Mutations in a 67-residue minibinder against an SDR family oxidoreductase

The target was an SDR family oxidoreductase from Alphaproteobacteria, a family whose members typically use NAD(P) cofactors; the sequence shown may be a single domain of the protein.

Target sequence: MDLNLKGKKVIVTGGTRGIGAAIVDLFLSEGAEVAYCARSADQVTETVKAHQQKGCVVYGAAVDVSDKQAYLAWLRKAVDDLGGLDILVPNVSGGAQPGLEGWESAFSIDLMASVMACESMLEVLSKSSCGAITVITTISGLEQTGGPSAYGTLKAGLVSYCGQLSELAGAHGVRVNCVSPGPIMVKDGFWGQAEGQNPDMVAQVKARHHSGRLGTPEEVANAVVFLSSPQSSWITGTNLIIDGGFTKRIQF

Starting binder sequence: SNSDEVMDLLIQMALAYFGDADDYDPDDPSGKNIEAFFKFIKKVSSGMDKLTPEEVREMFWDFLKDN

A model of the two together, with the target as the first chain:
Amino acid sequence: MDLNLKGKKVIVTGGTRGIGAAIVDLFLSEGAEVAYCARSADQVTETVKAHQQKGCVVYGAAVDVSDKQAYLAWLRKAVDDLGGLDILVPNVSGGAQPGLEGWESAFSIDLMASVMACESMLEVLSKSSCGAITVITTISGLEQTGGPSAYGTLKAGLVSYCGQLSELAGAHGVRVNCVSPGPIMVKDGFWGQAEGQNPDMVAQVKARHHSGRLGTPEEVANAVVFLSSPQSSWITGTNLIIDGGFTKRIQF
Amino acid sequence: SNSDEVMDLLIQMALAYFGDADDYDPDDPSGKNIEAFFKFIKKVSSGMDKLTPEEVREMFWDFLKDN
């Protein structure tokens, strides 16, 4: 299947590692032009250099998305550098922070950074013949969390927001969908470290998947890039669970 | 079984609080919380047959206050 992504103009937030890096890599391999941000200036510099050496068209910036003025300025600059926008992928997440600080972080980074990107970019996306937004959420917004969780709560709010936004955006020819991953193995992330630290827990998590393993960032990227592509022109307002059968609910 | 329910809670807590952490720095507050959580999981796992789900939930909220 040709995804018809050559020359498409893409913004990905949080694009230097994990799921975000796999999303950027896949868009670039399909011939898209990608602007992305991350917190680490070193990781941005390294990944931009690597992509440019492959002949890819990329624009990277170190941005703290909780700095609202800098973040909005970067989003506008990314559109200018790309010369427009076809696809927006809000992926940035705040990481592990329990307590009240975790609630403030989840509000600012896991919810508002995505809302700000969607609302500030809707007009330019509406000028595209194939405008699309694909938001990275989580099954933790849809499942029990062992107690109140800021991350799970704000991601559930984001799922609801995307459904509501899809009605408004649809009037402007822009599709809006969520992708909710289950447990994903990232080498330098929590599950990569948990494999050495708590092997019994990781074995139990693996056993809850039909394939006996956690998902990969590339498996998530496949869904995100497909849903963002013109080939998904009849898909909007959905939340696609990508969890290898980890959750047992029948989806209607 | 209590041990199955306790393991369920540990997995839920890991997914909801820590499992989307792509950035690990032990000198960062978030990195220190992840390391402390690994120690918490180890403690609960060693006592899993003796702990109820409610006891584990209470231990976790106390853990969050202390870390």
């Amino acid at each position: 299947m040709d995804l018809n992504l050559k020359g498409k103009k893409v913004i990905v937030t949080g694009g230097t590692r994990g799921i975000g890096a796999a999303i950027v890599d896949l868009f670039l391999s399909e011939g898209a032009e990608v602007a992305y941000c991350a917190r680490s200036a070193d990781q941005v510099t390294e990944t931009v250099k690597a992509h440019q050496q492959k002949g890819c068209v990329v624009y990277g910036a170190a941005v703290d998305v909780s700095d609202k003025q800098a973040y909005l300025a970067w989003l506008r600059k990314a559109v200018d550098d790309l010369g427009g926008l076809d696809i927006l992928v809000p992926n940035v997440s705040g990481g592990a922070q329990p307590g009240l600080e975790g609630w403030e972080s989840a509000f600012s980074i896991d919810l508002m950074a995505s809302v700000m990107a969607c609302e500030s970019m809707l007009e330019v996306l509406s000028k595209s013949s194939c405008g699309a937004i694909t938001v990275i959420t989580t099954i933790s917004g849809l499942e029990q969390t062992g107690g109140p969780s800021a991350y799970g709560t704000l991601k559930a709010g984001l799922v609801s927001y995307c459904g509501q936004l899809s009605e408004l955006a649809g009037a402007h020819g822009v599709r809006v969908n969520c992708v909710s991953p289950g447990p994903i193995m990232v080498k330098d992330g929590f599950w990569g470290q948990a494999e050495g630290q708590n092997p019994d827990m990781v074995a139990q998590v693996k056993a809850r998947h039909h394939s006996g393993r956690l998902g990969t960032p590339e498996e998530v990227a496949n869904a995100v890039v497909f849903l963002s592509s013109p080939q998904s022109s009849w898909i909007t307002g959905t939340n696609l669970i990508i969890d290898g059968g980890f959750t047992k609910r029948i989806q209607f | 079984s209590n041990s199955d329910e306790v393991m369920d809670l540990l997995i839920q807590m890991a997914l909801a609080y820590f499992g989307d952490a792509d950035d690990y720095d032990p000198d960062d507050p978030s990195g220190k919380n992840i390391e402390a959580f690994f120690k918490f999981i180890k403690k609960v796992s060693s006592g899993m047959d003796k702990l109820t789900p409610e006891e584990v939930r209470e231990m976790f909220w106390d853990f969050l206050k202390d870390n």

The binder is a minibinder of three helices. In the starting model its first helix ran beside the target loop Gln144 to Ser149 and the helical segment from Met201 to Arg208. There, binder Ile11 lay against target Gln204, Val205, Arg208 and Phe246, and binder Asp8 formed a salt bridge with target Arg208. The loop after helix 1 approached target Arg17, Tyr151 and Phe190. Helix 2 presented Ile34, Phe37 and Phe38 to target Phe190, while helix 3 contributed mainly Trp61, against target Pro148. Target Phe190 was therefore shared by several binder residues.

Both the structures and the direction of every change in binding were computed, and no measurement has confirmed them. Each variant was compared with the current lead, meaning the best design up to that point.

1. Binding of this binder to the target, given D22Q, was predicted to stay level, and the starting design remained the current lead. Position 22 sits in the loop after helix 1. Asp22 had rested against target Arg17 and Val186. Gln22 kept Val186, added contact with Gly18 and Ile19, and made a side-chain hydrogen bond to the backbone of Ile19. That new bond may have offset the loss of a negative charge beside Arg17.

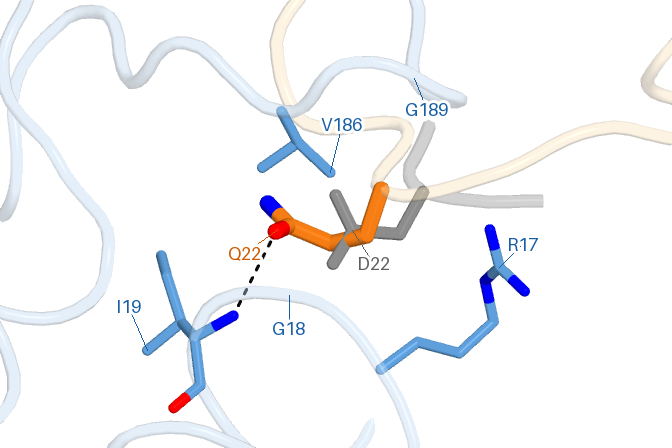
Close-up of D22Q, with the old side chain in gray, the new one in orange, and target residues Arg17, Gly18, Ile19, Val186 and Gly189 in blue. These views use one predicted model apiece and draw its polar contacts as dashes; only those that persist from model to model count as bonds in the text.

2. Here I11D/D22E was examined. Binding to the target was predicted to be greatly diminished by the pair, and neither mutation was carried forward. Ile11, on helix 1, had been in contact with target Gln204, Val205, Arg208 and Phe246; Asp22 had touched Arg17 and Val186. The variant could not be placed reliably enough to assign contacts to either new residue. A charged side chain probably suits the partly nonpolar surroundings of position 11 poorly, although the pairing leaves the separate effects unresolved.

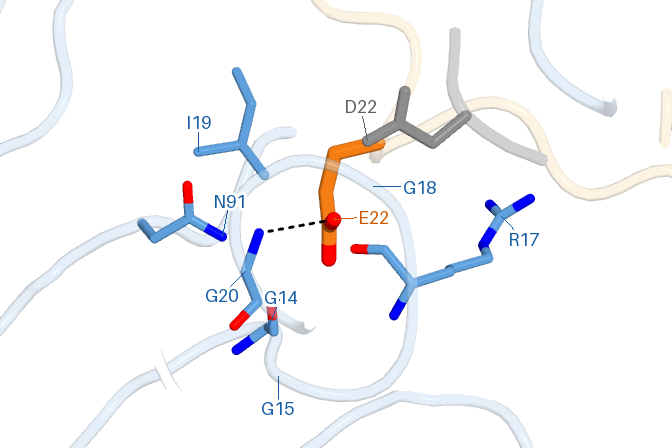
Close-up of D22E beside target residues Gly14, Gly15, Arg17, Gly18, Ile19, Gly20 and Asn91.

3. With A21V in place, the binder was predicted plausibly to bind the target better, and the mutation entered the current lead. Residue 21 lies in the loop after helix 1, where its backbone was hydrogen-bonded to the backbone of target Phe190. Val21 preserved that pairing, and its larger side chain made no new target contact of its own. Elsewhere, binder Tyr17 gained a hydrogen bond to the backbone of Gly147, and binder Lys42 gained a hydrogen bond and packing with Gln197. How a change at position 21 brought these about is not clear from the contacts.

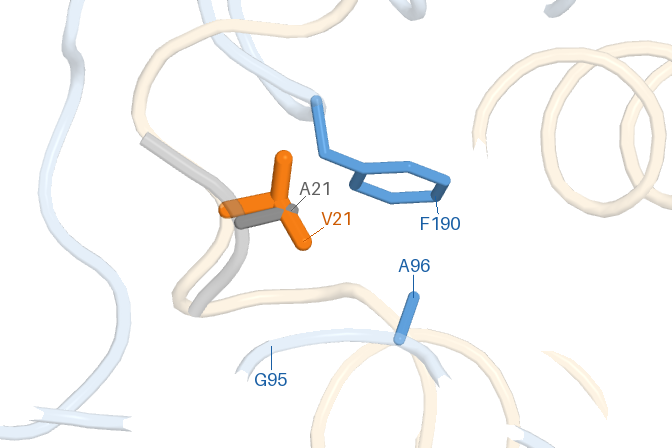
Close-up of A21V beside target residues Gly95, Ala96 and Phe190.

4. Binding of this binder to the target, given N33L/S45E, was predicted to rise, and both mutations were carried forward. Both positions are on helix 2. Asn33 had touched target Pro98; Leu33 reached Ala96 as well. Ser45 had no steady contact, whereas Glu45 came near target Asp200, a like charge. Binder Asp23 gained a hydrogen bond to target Gln43, while Tyr17 lost its bond to the Gly147 backbone. The added nonpolar contact of Leu33 is a plausible source of the gain, but the two mutations were not separated.

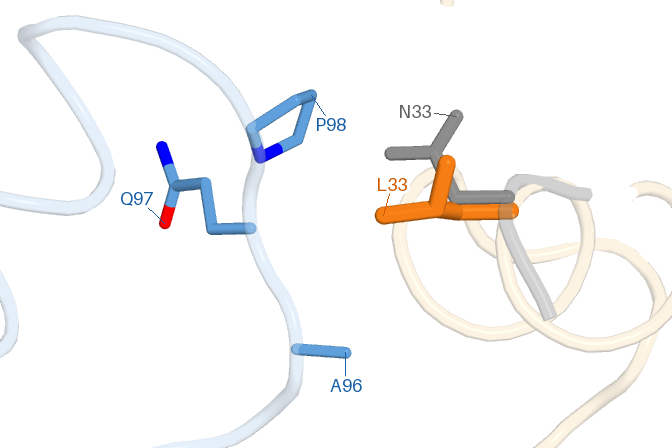
Close-up of N33L beside target residues Ala96, Gln97 and Pro98.

5. Here A16T/F37D was examined. Binding to the target was predicted to be greatly diminished by it, so the current lead was unchanged. Ala16, on helix 1, had touched target Thr145 and made a backbone hydrogen bond to Ser149; Thr16 kept only the first contact. On helix 2, Phe37 had packed against target Phe190, and Asp37 found no steady partner. The backbone bonds of binder Gly19 to Trp191 and of Val21 to Phe190 also disappeared, despite a new salt bridge between binder Asp28 and target Arg39. Replacing an aromatic ring with a charge beside Phe190 was probably unfavorable, though the share owed to A16T is unknown.

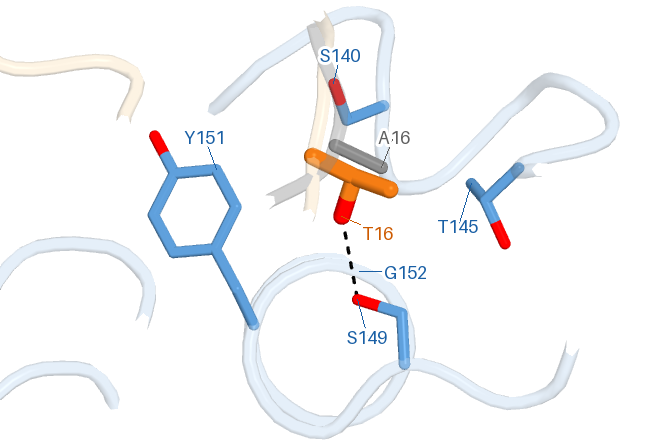
Close-up of A16T beside target residues Ser140, Thr145, Ser149, Tyr151 and Gly152.

6. With A16G/D23G in place, the binder was predicted plausibly to bind the target better, and the pair joined the current lead. Gly16 gave up Ala16's contact with target Thr145 but retained the backbone hydrogen bond to Ser149. In the loop, Asp23 had lain against Arg17 and hydrogen-bonded to Gln43; Gly23 instead made a backbone hydrogen bond to Arg17. Binder Leu15 gained a backbone bond to Ser140, and binder Ser30 came into contact with Ala96. The backbone bonds may have compensated for the lost side-chain contacts, but the effects of the two glycines cannot be told apart.

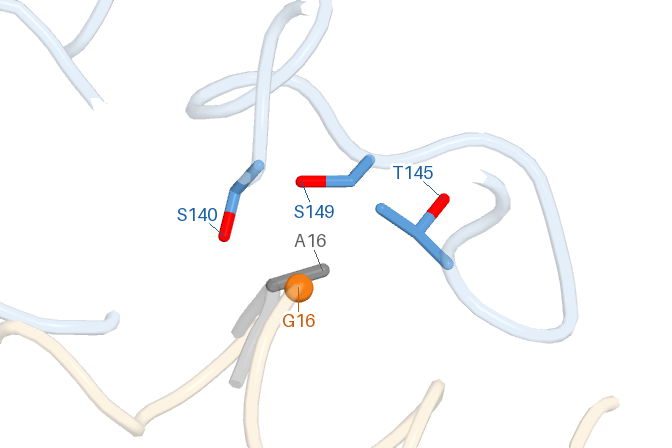
Close-up of A16G beside target residues Ser140, Thr145 and Ser149.

7. Binding of this binder to the target, given Y24F, was predicted to stay level, and Tyr24 was retained. This loop residue had rested against target Gly189 and Gln193, and Phe24 did the same. The only other difference was that binder Ile11 lost its contact with Phe246. The tyrosine hydroxyl had shown no hydrogen bond to the target, which probably explains why its removal mattered little.

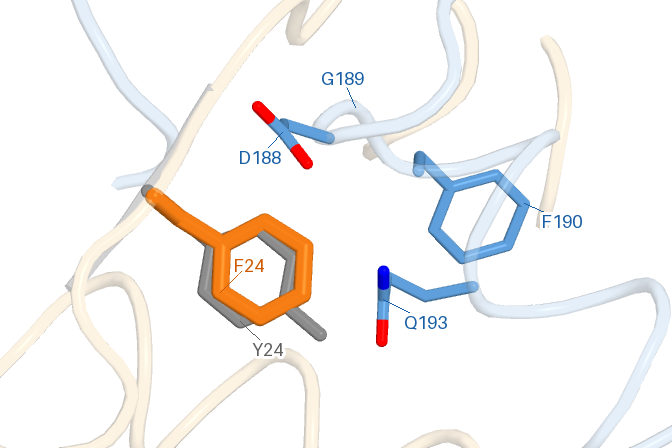
Close-up of Y24F beside target residues Asp188, Gly189, Phe190 and Gln193.

8. Here L33W/I34L was examined. Binding to the target was predicted to be greatly diminished by it, and the current lead stood. At the two positions themselves little seemed to be lost: Trp33 still met target Ala96 and Pro98, and Leu34 kept Phe190 while adding Ala96. The losses were on helix 1, where Leu15 left Pro183, and Tyr17 lost both its hydrogen bond to the Pro148 backbone and its contact with Ser149. The bulk of tryptophan may have disturbed the fit of the helices, but the pair does not show which mutation was responsible.

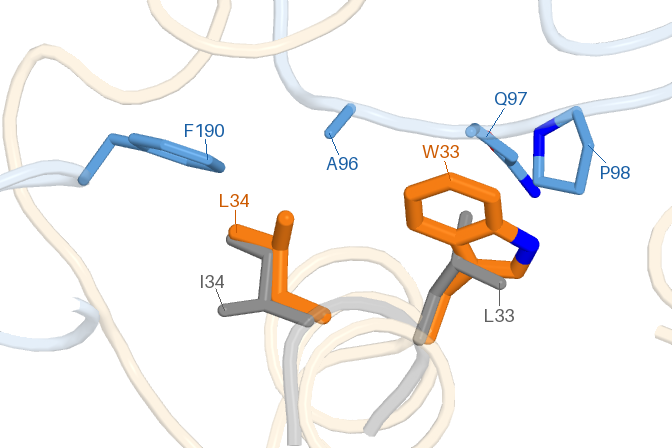
Close-up of L33W/I34L beside target residues Ala96, Gln97, Pro98 and Phe190.

9. With F37V/F60D in place, the binder was predicted plausibly to bind the target much worse, and neither mutation was kept. Phe37 had packed against target Phe190, a contact that the smaller Val37 did not hold. Residue 60, on helix 3, made only marginal contact with Gly146 as either Phe or Asp. Binder Glu45 gained a hydrogen bond to the backbone of Met201, but Leu15 lost Pro183, and Tyr17 lost the Pro148 backbone bond and Ser149. The missing aromatic contact at position 37 is the likelier cause, without being an isolated one.

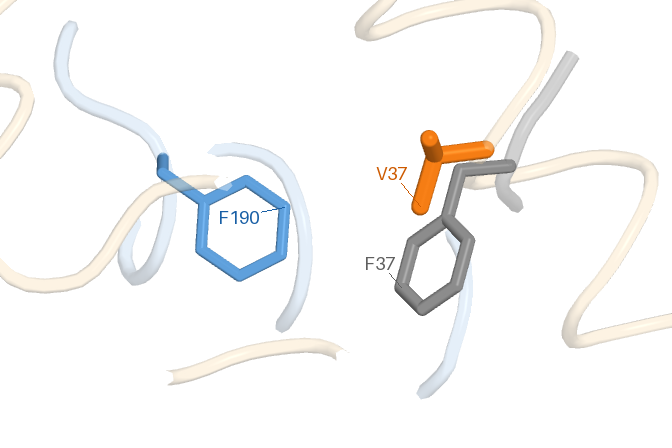
Close-up of F37V beside target residue Phe190.

10. Binding of this binder to the target, given Q12R, was predicted to stay level, and Gln12 remained in the current lead. From helix 1, Gln12 had touched target Gln144 and Thr145 and hydrogen-bonded to the backbone of Gly146. Arg12 kept both contacts and bonded to the backbone of Gln144 instead. One polar side chain had apparently substituted for another.

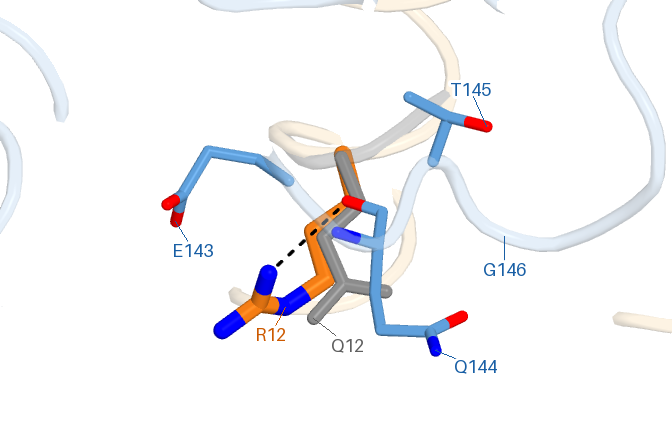
Close-up of Q12R beside target residues Glu143, Gln144, Thr145 and Gly146.

11. Here D22Q was examined again, now in the improved background. Binding to the target was predicted to be unaffected by it, and Asp22 stayed. In this lead, Asp22 made a salt bridge with target Arg17 and also touched Gly18 and Val186. Gln22 gave up the salt bridge, contacted Gly18, Ile19 and Val186, and hydrogen-bonded to the backbone of Ile19. Binder Ile11 lost Phe246. As before, the new hydrogen bond may have balanced the lost charge interaction.

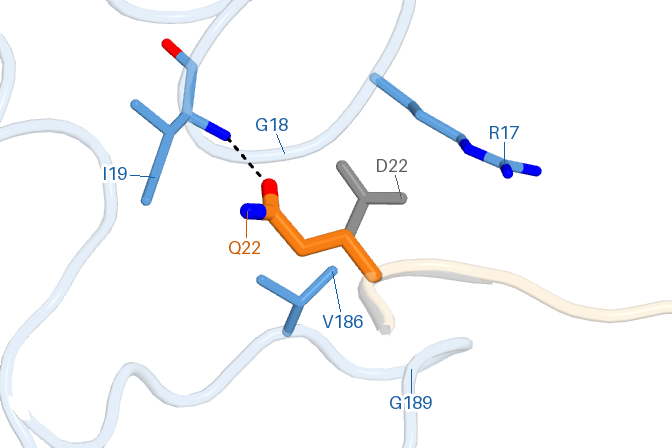
Close-up of D22Q in the later lead, beside target residues Arg17, Gly18, Ile19, Val186 and Gly189.

12. With Y17R in place, the binder was predicted plausibly to bind the target about the same, and the mutation was not adopted. Tyr17, on helix 1, had hydrogen-bonded to the backbones of Gly147 and Pro148 and packed against Gly147, Pro148 and Ser149. Arg17 of the binder bonded to the backbones of Thr145, Gly147 and Pro148, but the packing was gone, as was Ile11's contact with Phe246. Extra hydrogen bonding may have made up for the lost ring.

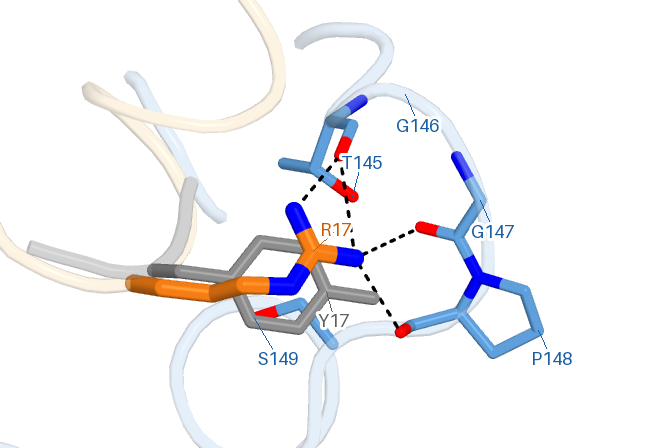
Close-up of Y17R beside target residues Thr145, Gly146, Gly147, Pro148 and Ser149.

13. Binding of this binder to the target, given F18V/Y24D, was predicted to drop sharply, and the current lead was retained. Phe18, at the end of helix 1, had touched target Ala96 and Phe190; Val18 kept Phe190, lost Ala96 and met Trp191. Tyr24 had lain against Gly189 and Gln193, whereas Asp24 made only a marginal contact with Gln43. Tyr17's bond to the Pro148 backbone and Gly19's backbone bond to Trp191 were also lost. Two aromatic rings had been removed together, a likely but undivided cause.

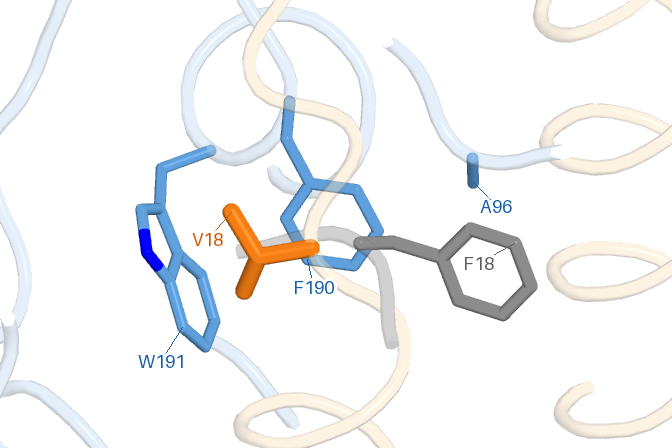
Close-up of F18V beside target residues Ala96, Phe190 and Trp191.

14. Here D20S/L33N was examined. Binding to the target was predicted to be unaffected by it, and Asp20 and Leu33 were both kept. In the loop, Asp20 had hydrogen-bonded to target Thr138 and Tyr151; Ser20 retained only packing against Tyr151. On helix 2, Leu33 had touched Ala96 and Pro98, while Asn33 hydrogen-bonded to the backbone of Ala96. Binder Ala14 and Ile34 gained contact with Trp191 and Ala96 respectively. These gains may have offset the losses, though any opposing effects of the two mutations would be hidden.

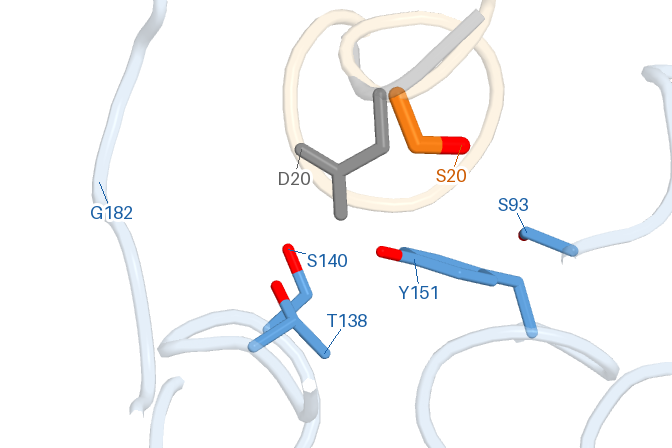
Close-up of D20S beside target residues Ser93, Thr138, Ser140, Tyr151 and Gly182.

15. With M13L in place, the binder was predicted plausibly to bind the target about the same, and Met13 was retained. On helix 1, Met13 had only grazed target Thr145 and Gly146; Leu13 settled more firmly against Gly146. Exchanging one nonpolar side chain for another at this lightly used position probably changed little.

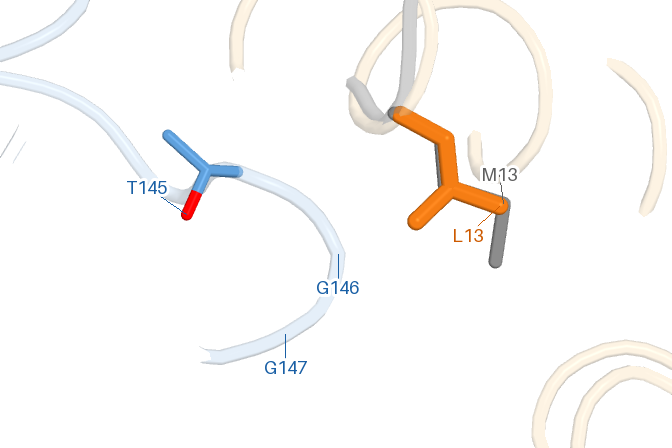
Close-up of M13L beside target residues Thr145, Gly146 and Gly147.

16. Binding of this binder to the target, given Q12R/M13F, was predicted to stay level, and neither mutation was carried forward. Arg12 again touched target Gln144 and Thr145 and exchanged the Gly146 backbone bond for one to Gln144. Phe13 packed against Gly146, and binder Ala14 gained Trp191. The additional contacts were apparently too minor to register.

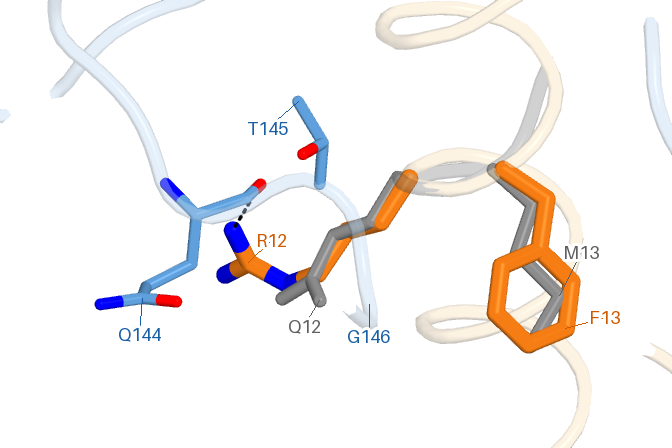
Close-up of Q12R/M13F beside target residues Gln144, Thr145 and Gly146.

17. Here D8S/K42R was examined. Binding to the target was predicted to be unaffected by it, and the current lead kept Asp8 and Lys42. Ser8, on helix 1, replaced the salt bridge to target Arg208 with a hydrogen bond. On helix 2, Lys42 had packed against and hydrogen-bonded to Gln197; Arg42 kept a hydrogen bond to that residue and added one to its backbone. The stronger bonding at position 42 may have balanced the lost charge pair at position 8.

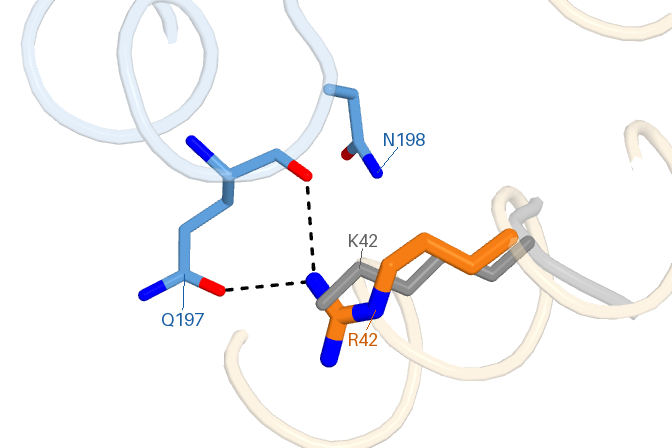
Close-up of K42R beside target residues Gln197 and Asn198.

18. With M13F in place, the binder was predicted plausibly to bind the target about the same, and the mutation was not adopted. Phe13 rested against target Gly146, where Met13 had made only slight contact. Binder Gln12 also gained Gly146 and Ala14 gained Trp191, but Ile11 lost Phe246. The small gains and the loss may simply have cancelled.

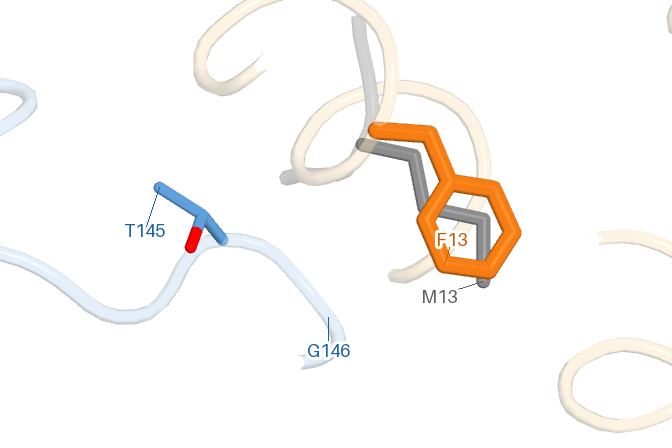
Close-up of M13F beside target residues Thr145 and Gly146.

The overall best design was therefore the lead established by A16G/D23G, which also carried A21V and N33L/S45E. It was predicted to bind far better than the starting design.

Final binder sequence: SNSDEVMDLLIQMALGYFGDVDGYDPDDPSGKLIEAFFKFIKKVESGMDKLTPEEVREMFWDFLKDN

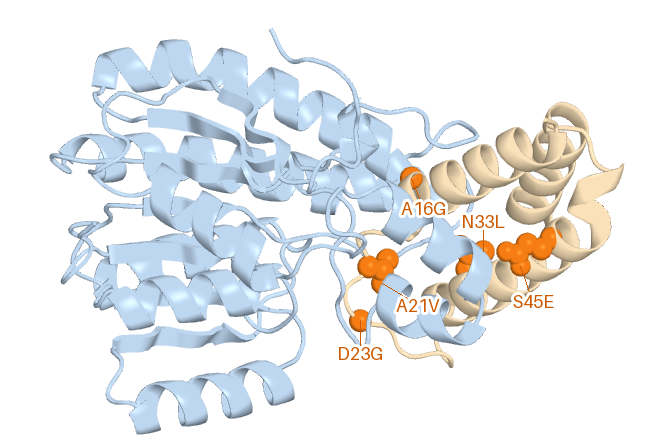
The whole final complex, with the target in pale blue, the binder in pale orange, and the side chains that differ from the start as orange spheres.

Taken together, the predictions favored a binder that surrounds target Phe190 with nonpolar side chains. Phe37 appeared to need its aromatic ring, since both Asp and Val there accompanied large predicted losses, each alongside a second mutation. Phe18 and an aromatic residue at position 24 also seemed worth keeping: Phe replaced Tyr24 without penalty, whereas F18V/Y24D fared far worse. Ile11 suited the patch around Val205 and Phe246, and a charge there is best avoided, with the same reservation about paired mutations.

Position 33, facing Ala96 and Pro98, accommodated Leu or Asn, while Trp appeared only in a much weaker pair. Position 16 favored a very small residue that preserves the backbone bond to Ser149, and Val was favored at position 21, the one improvement seen with a single mutation. Gly23 accompanied a gain, but only together with Gly16.

Along the target loop from Gln144 to Pro148, polar side chains able to reach the backbone were favored, with Gln or Arg at position 12 and Tyr or Arg at position 17. Position 22 accepted Asp or Gln, and position 13 accepted Met, Leu or Phe. Asp8 and Lys42 were replaceable by Ser and Arg, at least in combination. Glu45 remains a doubtful feature: it arrived with a favorable pair but lies near the like charge of target Asp200, so a neutral or positively charged residue there would be a reasonable, untested alternative.